Learning what a maleylpyruvate isomerase N-terminal domain-containing protein wants from an antibody

The target is a maleylpyruvate isomerase N-terminal domain-containing protein from Actinomycetes, and the sequence used here may be one domain of it: MMIFGPAIDTRPLFPRERRALLDLLGSLDPRDWARPTVCPGWNVHDVVGHVLNDYLRRLSGSRDGHGGAIFVGDETLPAYLARTNEEFVRAIRQCSPQVMIELLAHLGPKLDAL

The starting design is an antibody Fv with a heavy chain (H:) and a light chain (L:), each numbered sequentially: VH: DVQLQESGPSLVKPSQTLSLTCSVTGDSITTSFWSWIRKFPGNRLEYMGFVSLSGKIEYNPSLKSRISITRDTSKNQYYLDLNSVTTEDTATYYCANLHQFYWGQGTLVTVSA VL: DIVLTQSPATLSVTPGNSVSLSCRASQSVDHRLHWYQQKSHESPRLLIKYADYLQSGIPSRFSGSGSGTDFTLSINSVETEDFGMYFCQQLYGFTATFGGGTKLEIK

Predicted structure:
Amino acid sequence: MMIFGPAIDTRPLFPRERRALLDLLGSLDPRDWARPTVCPGWNVHDVVGHVLNDYLRRLSGSRDGHGGAIFVGDETLPAYLARTNEEFVRAIRQCSPQVMIELLAHLGPKLDAL
Amino acid sequence: DVQLQESGPSLVKPSQTLSLTCSVTGDSITTSFWSWIRKFPGNRLEYMGFVSLSGKIEYNPSLKSRISITRDTSKNQYYLDLNSVTTEDTATYYCANLHQFYWGQGTLVTVSA
Amino acid sequence: DIVLTQSPATLSVTPGNSVSLSCRASQSVDHRLHWYQQKSHESPRLLIKYADYLQSGIPSRFSGSGSGTDFTLSINSVETEDFGMYFCQQLYGFTATFGGGTKLEIK
């Protein structure tokens, strides 16, 4: 299931909205990153990681034509998306907020060129 | 390690423009907020303004008519211009990142005839 | 502008005694209040960030507390190297301000 939450828009950001997002993220303190969100089970850090995953998948898939993760068993498409989204979010917890901000800032212009 | 270094003249005449450069090494200036702060004789600190990671610029309202902050991402530098200086602008000027807590060494600028 | 009022302006202490420095904000800054030490001809040295997080490399005799408008820097068993100026600084939102400072001197 692709999450279209009213609190976080996973659609590509226009450059102006990305600049505002980056400035907001750069201003957050450690307590802010650990705060819960409207997405159950995901704090602010997790939601930002999910946005980064969207950047990576769009560049890797749409621009580069790279195949994604493999379906497992008889998994439905909604189950596949839920699993792969959660896997990425959990894996990216090892990255600091600063590294995630740097990656978003670096990759954002590349998305604009699509 | 991130390092910040101020450079510019140490003596400026009244009514001229004080111009300083902050050179940042060890990180890109496009990934955080970068500020100018000054310390007056008598140890009072004054925040002057910032350039954000997105390039947004904001100034202390008390300086807004005289101050300009700019950056050059290709040189990894950001700049301070303070126009129409008086002797009351004599201070030690610092570049700093107040979100990641990095400070330059500071440079004393004296405004004197 | 958020005004930070530090008190006392000067604090004389015999080494070995403990002290507390006060910083009061004119409006809430949540936990976004930081404490610096500055000695003559040096850049500010971060001691405490976000009200109560001790910076790496700072002795554990330093601690911070408070939130909202009232903040305290505590130094247990002051040592001779601790004298100098102490500043609080807020960064609520995007615009910083600094307190007027407290001078810690040896009695």

Every structure and every binding effect described here is computed, and none has been measured.

Heavy-chain Leu53 sits in CDR-H2 and packs on the target's Leu22. What happens if a larger, aromatic residue takes its place, through the mutation H:L53Y? Predicted affinity falls sharply, and the starting design remains the incumbent. The leucine's contact with target Leu22 is replaced by a tyrosine that the model cannot place with any confidence. A likely reason is that the bulkier, more polar side chain is a poor substitute for a compact greasy one beside a leucine.

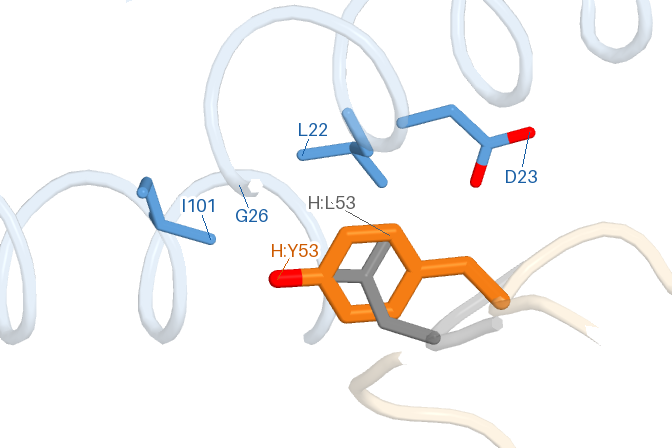
H:L53Y, with the old side chain in gray, the new one in orange and target Leu22, Asp23, Gly26 and Ile101 in blue. Throughout, dashed lines are the polar contacts of just the one model drawn; the discussion ignores those that don't recur across predictions.

How much does the side chain of H:Thr31, in CDR-H1, matter near the target's Gln98 and Glu102? The mutation is H:T31N, one small polar residue for another. Predicted affinity stays about level, so the incumbent is unchanged. Both residues hydrogen-bond to target Gln98 through their own backbone and pack against target Glu102. Since the backbone makes the hydrogen bond, it is no surprise that the swap of side chains leaves it in place.

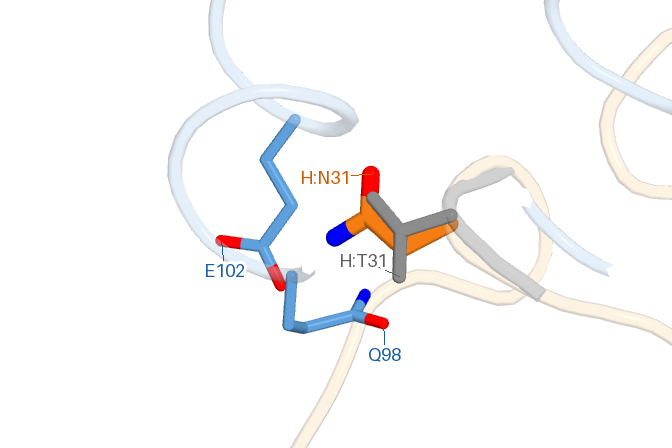
H:T31N beside target Gln98 and Glu102.

H:His99, in CDR-H3, packs on the target's Ser27. Would a longer, positively charged side chain do more there, as in H:H99R? This variant is expected to be a stronger binder, and it becomes the incumbent. H:Arg99 keeps the packing on target Ser27 and adds a hydrogen bond from its side chain to that residue's backbone. Elsewhere, L:His31 gains contact with target Asp29, while H:Thr31 loses its backbone hydrogen bond to Gln98 and L:Tyr53 lets go of Pro30 and Arg31. The new hydrogen bond probably helps, though these other shifts blur the accounting.

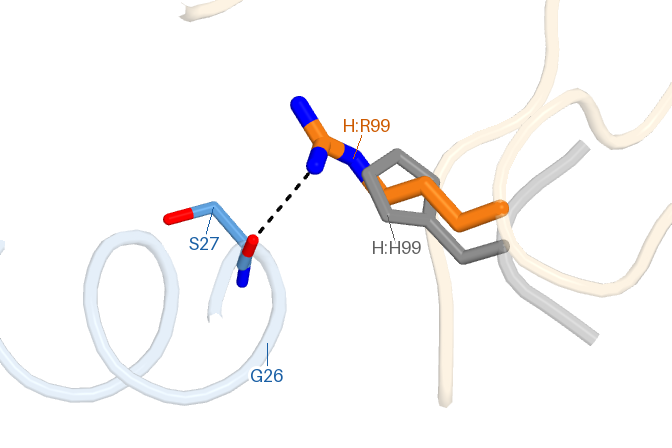
H:H99R beside target Gly26 and Ser27.

Next come two neighbors in CDR-H2. H:Ser52 hydrogen-bonds to target Asp23, and H:Leu53 packs on target Leu22. What if both become charged, with H:S52D and H:L53R together? The pair is predicted to destabilize the complex severely, and the incumbent stays. Neither new side chain settles into a reliable position, so both original contacts are gone from the model. Placing an acid where serine met target Asp23 invites repulsion between like charges, but the trial cannot say how the damage divides between the two mutations.

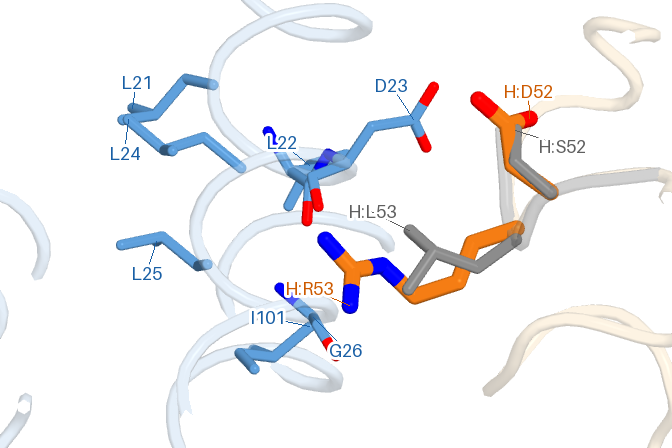
H:S52D and H:L53R, laid onto the earlier design's pose, near target Leu21, Leu22, Asp23, Leu24, Leu25, Gly26 and Ile101.

Can the interface spare one polar contact on each chain? Here H:S52G removes the side chain that hydrogen-bonds to target Asp23, and L:D52N, in CDR-L2, removes the negative charge that forms a salt bridge with target Arg31. The double mutant is expected to be a far weaker binder, and the incumbent holds. The model has no trustworthy placement for either new residue. Glycine has no side chain to offer Asp23, and asparagine has no charge to pair with Arg31, so either loss could plausibly hurt; the two are not separated.

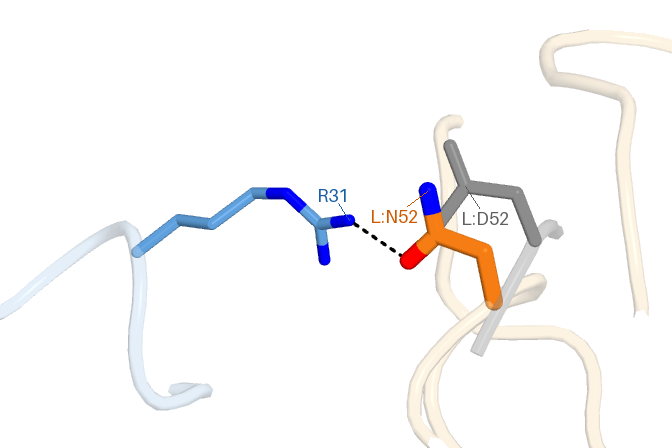
L:D52N beside target Arg31.

H:Ser54, also in CDR-H2, packs on target Arg19 and hydrogen-bonds to target Asp23 through both its backbone and its side chain. Nearby H:Lys56 has only a marginal contact with Asp23. What do H:S54T and H:K56S do as a pair? Predicted affinity rises, and both mutations enter the incumbent. H:Thr54 gives up the backbone hydrogen bond but keeps another to Asp23, and its packing now extends over Arg19, Leu22 and Asp23. H:Ser56 hydrogen-bonds to Asp23, which the lysine did not. Threonine's extra methyl group may account for the wider packing, but the gain belongs to the pair, not to either mutation alone.

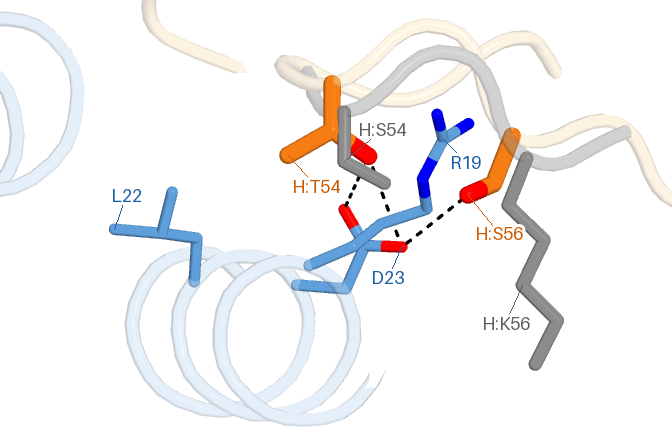
H:S54T and H:K56S beside target Arg19, Leu22 and Asp23.

In the new incumbent, H:Leu53 packs on target Leu22 and Asp23, and H:Ser52 still hydrogen-bonds to Asp23. How does this stretch respond to H:S52G with H:L53P, one residue that loosens a backbone and one that stiffens it? Predicted affinity drops by a large margin, and neither mutation is kept. Neither residue can be positioned with confidence, and the old contacts disappear. The pair removes the serine's hydroxyl and alters the backbone's freedom at two adjacent positions, which may be more than the loop can absorb.

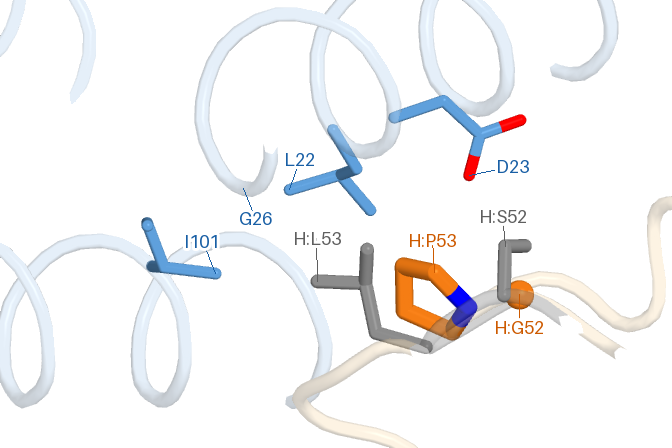
H:S52G and H:L53P near target Leu22, Asp23, Gly26 and Ile101.

H:Phe33, in CDR-H1, lies against target Asp23, Gly26 and Ser27. Could a small, rigid residue fill that place, as in H:F33P? The mutation is predicted to destabilize the complex badly, leaving the incumbent as it was. Phenylalanine's three packing contacts give way to a proline whose position the model leaves uncertain. Proline is smaller and has no aromatic ring, so it probably cannot cover the same surface.

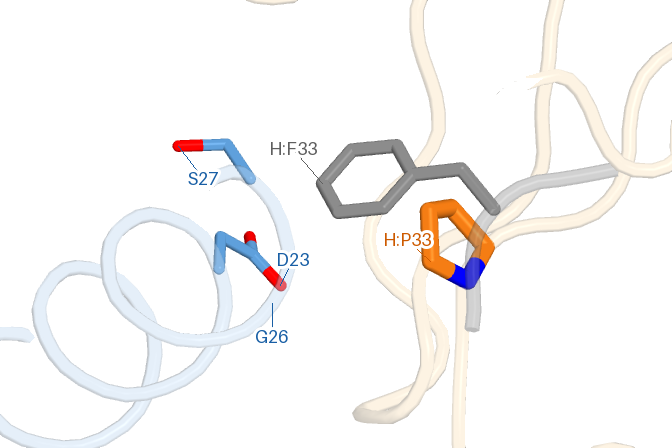
H:F33P beside target Asp23, Gly26 and Ser27.

Is it enough for position 33 to be greasy, without being aromatic? H:F33L puts that to the test. By prediction this is a much weaker binder, and H:Phe33 stays in the incumbent. Leucine does hold on to target Gly26, but the contacts with target Asp23 and Ser27 are lost. The likely lesson is that hydrophobic character alone does not replace the broad, flat face of the ring.

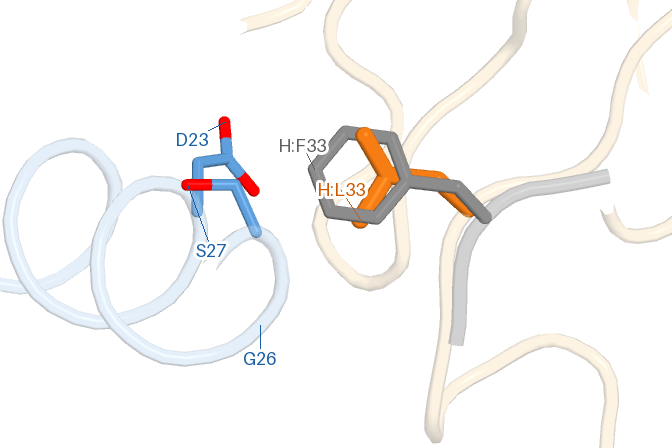
H:F33L beside target Asp23, Gly26 and Ser27.

On the light chain, L:Tyr50 in CDR-L2 packs on target Asp29 and Pro30. What if its ring is exchanged for a flexible, unbranched side chain, with L:Y50M? Hardly anything changes in predicted affinity, and the incumbent keeps its tyrosine. Methionine still packs on Asp29 but no longer on Pro30. The Pro30 contact therefore seems to contribute little, or its loss is offset somewhere the contacts don't reveal.

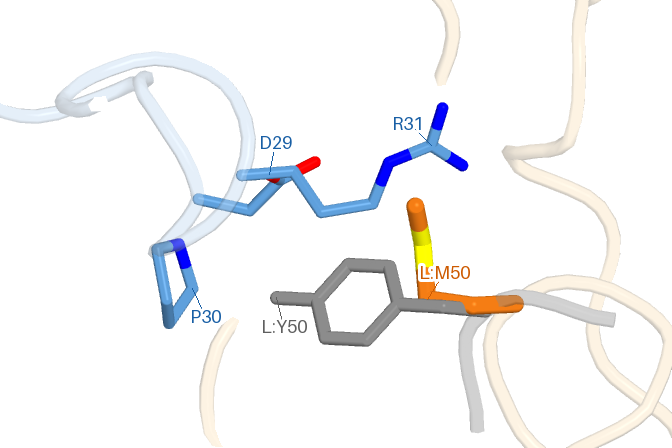
L:Y50M beside target Asp29, Pro30 and Arg31.

Two charged residues in CDR-L1 come next. In the incumbent, L:Asp30 makes only a glancing contact with target Arg35, while L:Arg32 forms salt bridges with target Asp29 and Asp32. What follows from keeping each charge but changing the side chain, with L:D30E and L:R32K? The pair is predicted to stabilize the complex, and both mutations are carried forward. L:Glu30 now forms a salt bridge with Arg35, and L:Lys32 retains both of its own. There are costs, since L:Glu30 sits close to the like charge of Asp32, and L:Lys32 to that of Arg35. Glutamate's extra length may help it engage Arg35, but the trial does not isolate either mutation.

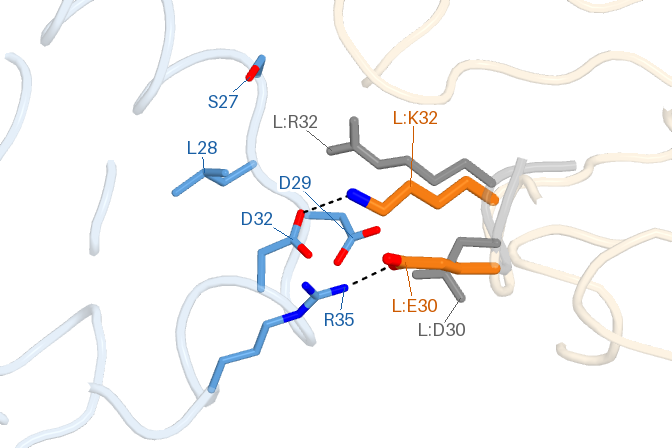
L:D30E and L:R32K near target Ser27, Leu28, Asp29, Asp32 and Arg35.

Now one mutation on each chain. H:Thr54 packs on target Arg19, Leu22 and Asp23 and hydrogen-bonds to Asp23; L:Phe94, in CDR-L3, packs on target Asp23, Leu24 and Ser27. What becomes of them under H:T54Q and L:F94E? The double mutant is expected to be a weaker binder, and the incumbent stands. H:Gln54 keeps the packing, with its backbone now making the hydrogen bond to Asp23. L:Glu94 has no lasting contact with the target, although L:Tyr50 regains its packing on Pro30. An acid near target Asp23 is an unpromising replacement for an aromatic ring, so L:F94E is the likelier culprit, though not a proven one.

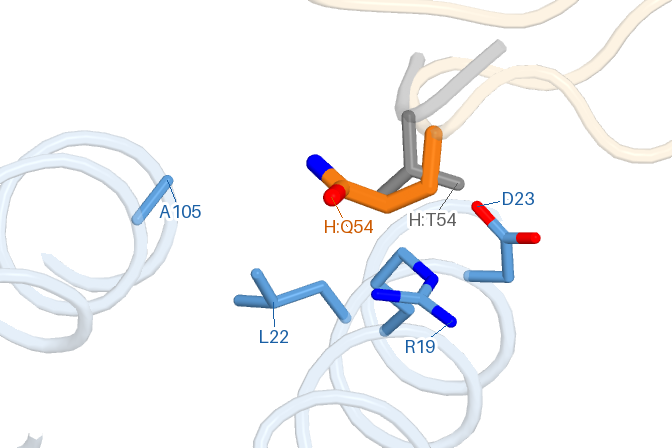
H:T54Q near target Arg19, Leu22, Asp23 and Ala105.

Might a positive charge at H:31 find a partner in target Glu102, and can lysine stand in for H:Arg99? H:T31R and H:R99K are tried together. Predicted affinity is essentially unchanged, so neither is adopted. H:Arg31 forms a salt bridge with Glu102 and packs on Gln98, where threonine had only slight contact. H:Lys99 still hydrogen-bonds to the backbone of Ser27, adds the backbone of Leu28, and packs on Gly26 and Ser27; H:Leu53 also touches Gly26. The contacts look richer, yet they don't explain why no gain follows.

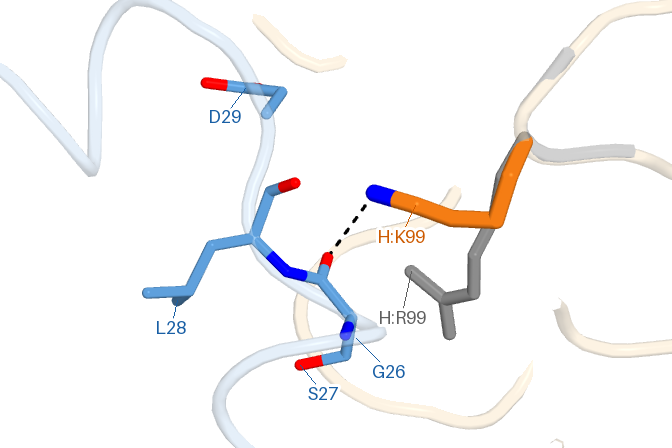
H:R99K near target Gly26, Ser27, Leu28 and Asp29.

What if two aromatic residues are cut back at once, with H:F33A in CDR-H1 and L:Y50H in CDR-L2? Predicted affinity falls steeply, and the incumbent is retained. H:Ala33 has no stable contact with the target, whereas L:His50 packs on both Asp29 and Pro30. H:Thr31 regains its contacts with Gln98 and Glu102, and L:Phe94 loses Leu24. Alanine is probably too small to reach what phenylalanine covered, which makes it the main suspect, although the two mutations are not tested apart.

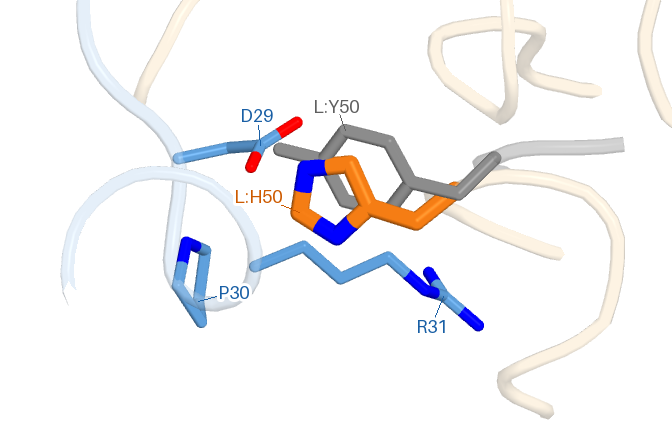
L:Y50H beside target Asp29, Pro30 and Arg31.

Does L:Phe94 need to be phenylalanine, or will another aromatic ring serve, as in L:F94Y? The two are predicted to bind about equally well, and the incumbent keeps its phenylalanine. Tyrosine still packs on target Ser27 and its side chain hydrogen-bonds to the backbone of Leu24, while packing on Asp23 is lost. L:Tyr50 also picks up Pro30. The new hydrogen bond may roughly pay for the packing given up.

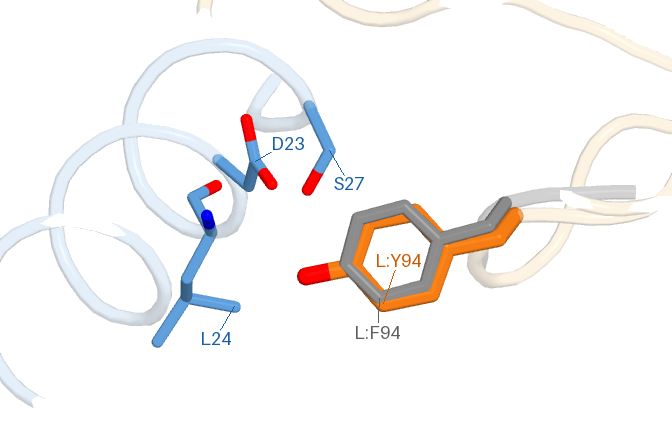
L:F94Y beside target Asp23, Leu24 and Ser27.

How does H:F33L fare in the present incumbent, which carries the altered CDR-L1? It is predicted to destabilize the complex, clearly though less drastically than in the earlier background, and H:Phe33 remains. Leucine again keeps only the packing on Gly26 and loses Asp23 and Ser27. H:Thr31 recovers its backbone hydrogen bond to Gln98 and its packing on Glu102, but this does not make up the difference. The shortfall again fits the loss of an aromatic surface.

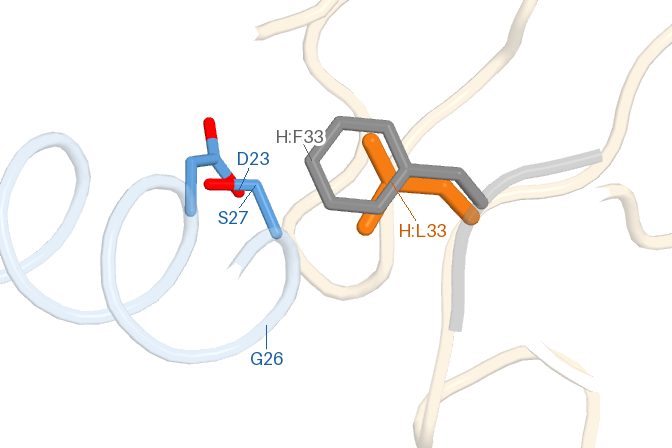
H:F33L beside target Asp23, Gly26 and Ser27, in the later background.

The best design overall is therefore the incumbent carrying H:H99R, H:S54T, H:K56S, L:D30E and L:R32K, and it is predicted to bind far more strongly than the starting design: VH: DVQLQESGPSLVKPSQTLSLTCSVTGDSITTSFWSWIRKFPGNRLEYMGFVSLTGSIEYNPSLKSRISITRDTSKNQYYLDLNSVTTEDTATYYCANLRQFYWGQGTLVTVSA VL: DIVLTQSPATLSVTPGNSVSLSCRASQSVEHKLHWYQQKSHESPRLLIKYADYLQSGIPSRFSGSGSGTDFTLSINSVETEDFGMYFCQQLYGFTATFGGGTKLEIK

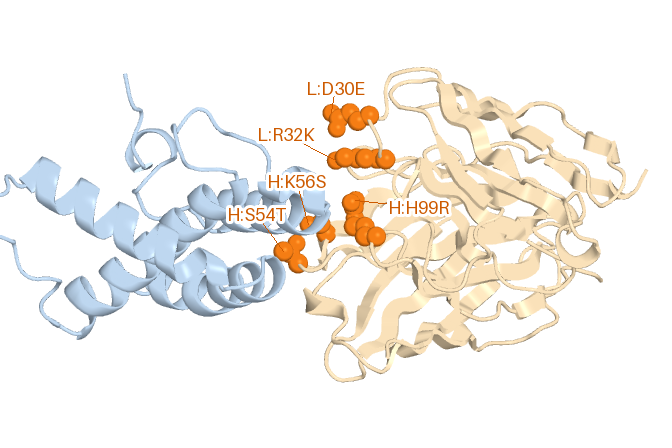
The whole final complex, with the target in pale blue, the binder in pale orange and the side chains that differ from the start as orange spheres.

What, then, does this target want from a binder? The predictions favor a heavy chain centered on target Asp23, Gly26 and Ser27. Position H:33 calls for a phenylalanine: proline and leucine each fall short, and so does alanine in a double mutant. Position H:53 favors leucine, with tyrosine the clearest warning against bulk; arginine and proline also fail there, but only alongside changes at H:52. Serine at H:52 looks worth keeping for its hydrogen bond to Asp23, though it is never tested alone. Small hydroxyl residues at H:54 and H:56 suit Asp23 as a pair. At H:99, arginine improves on histidine, and lysine appears workable.

The light chain faces a patch of mixed charge, and the predictions favor matching it: an acid at L:30 for target Arg35, a base at L:32 for Asp29 and Asp32, and, less certainly, an acid at L:52 for Arg31. L:94 accepts either phenylalanine or tyrosine, while glutamate there is suspect. H:31 and L:50 look tolerant, so they offer room for change but little evident gain. Above all, the predictions advise against shrinking the ring at H:33, disturbing H:52 and H:53 together, or setting new acids near Asp23.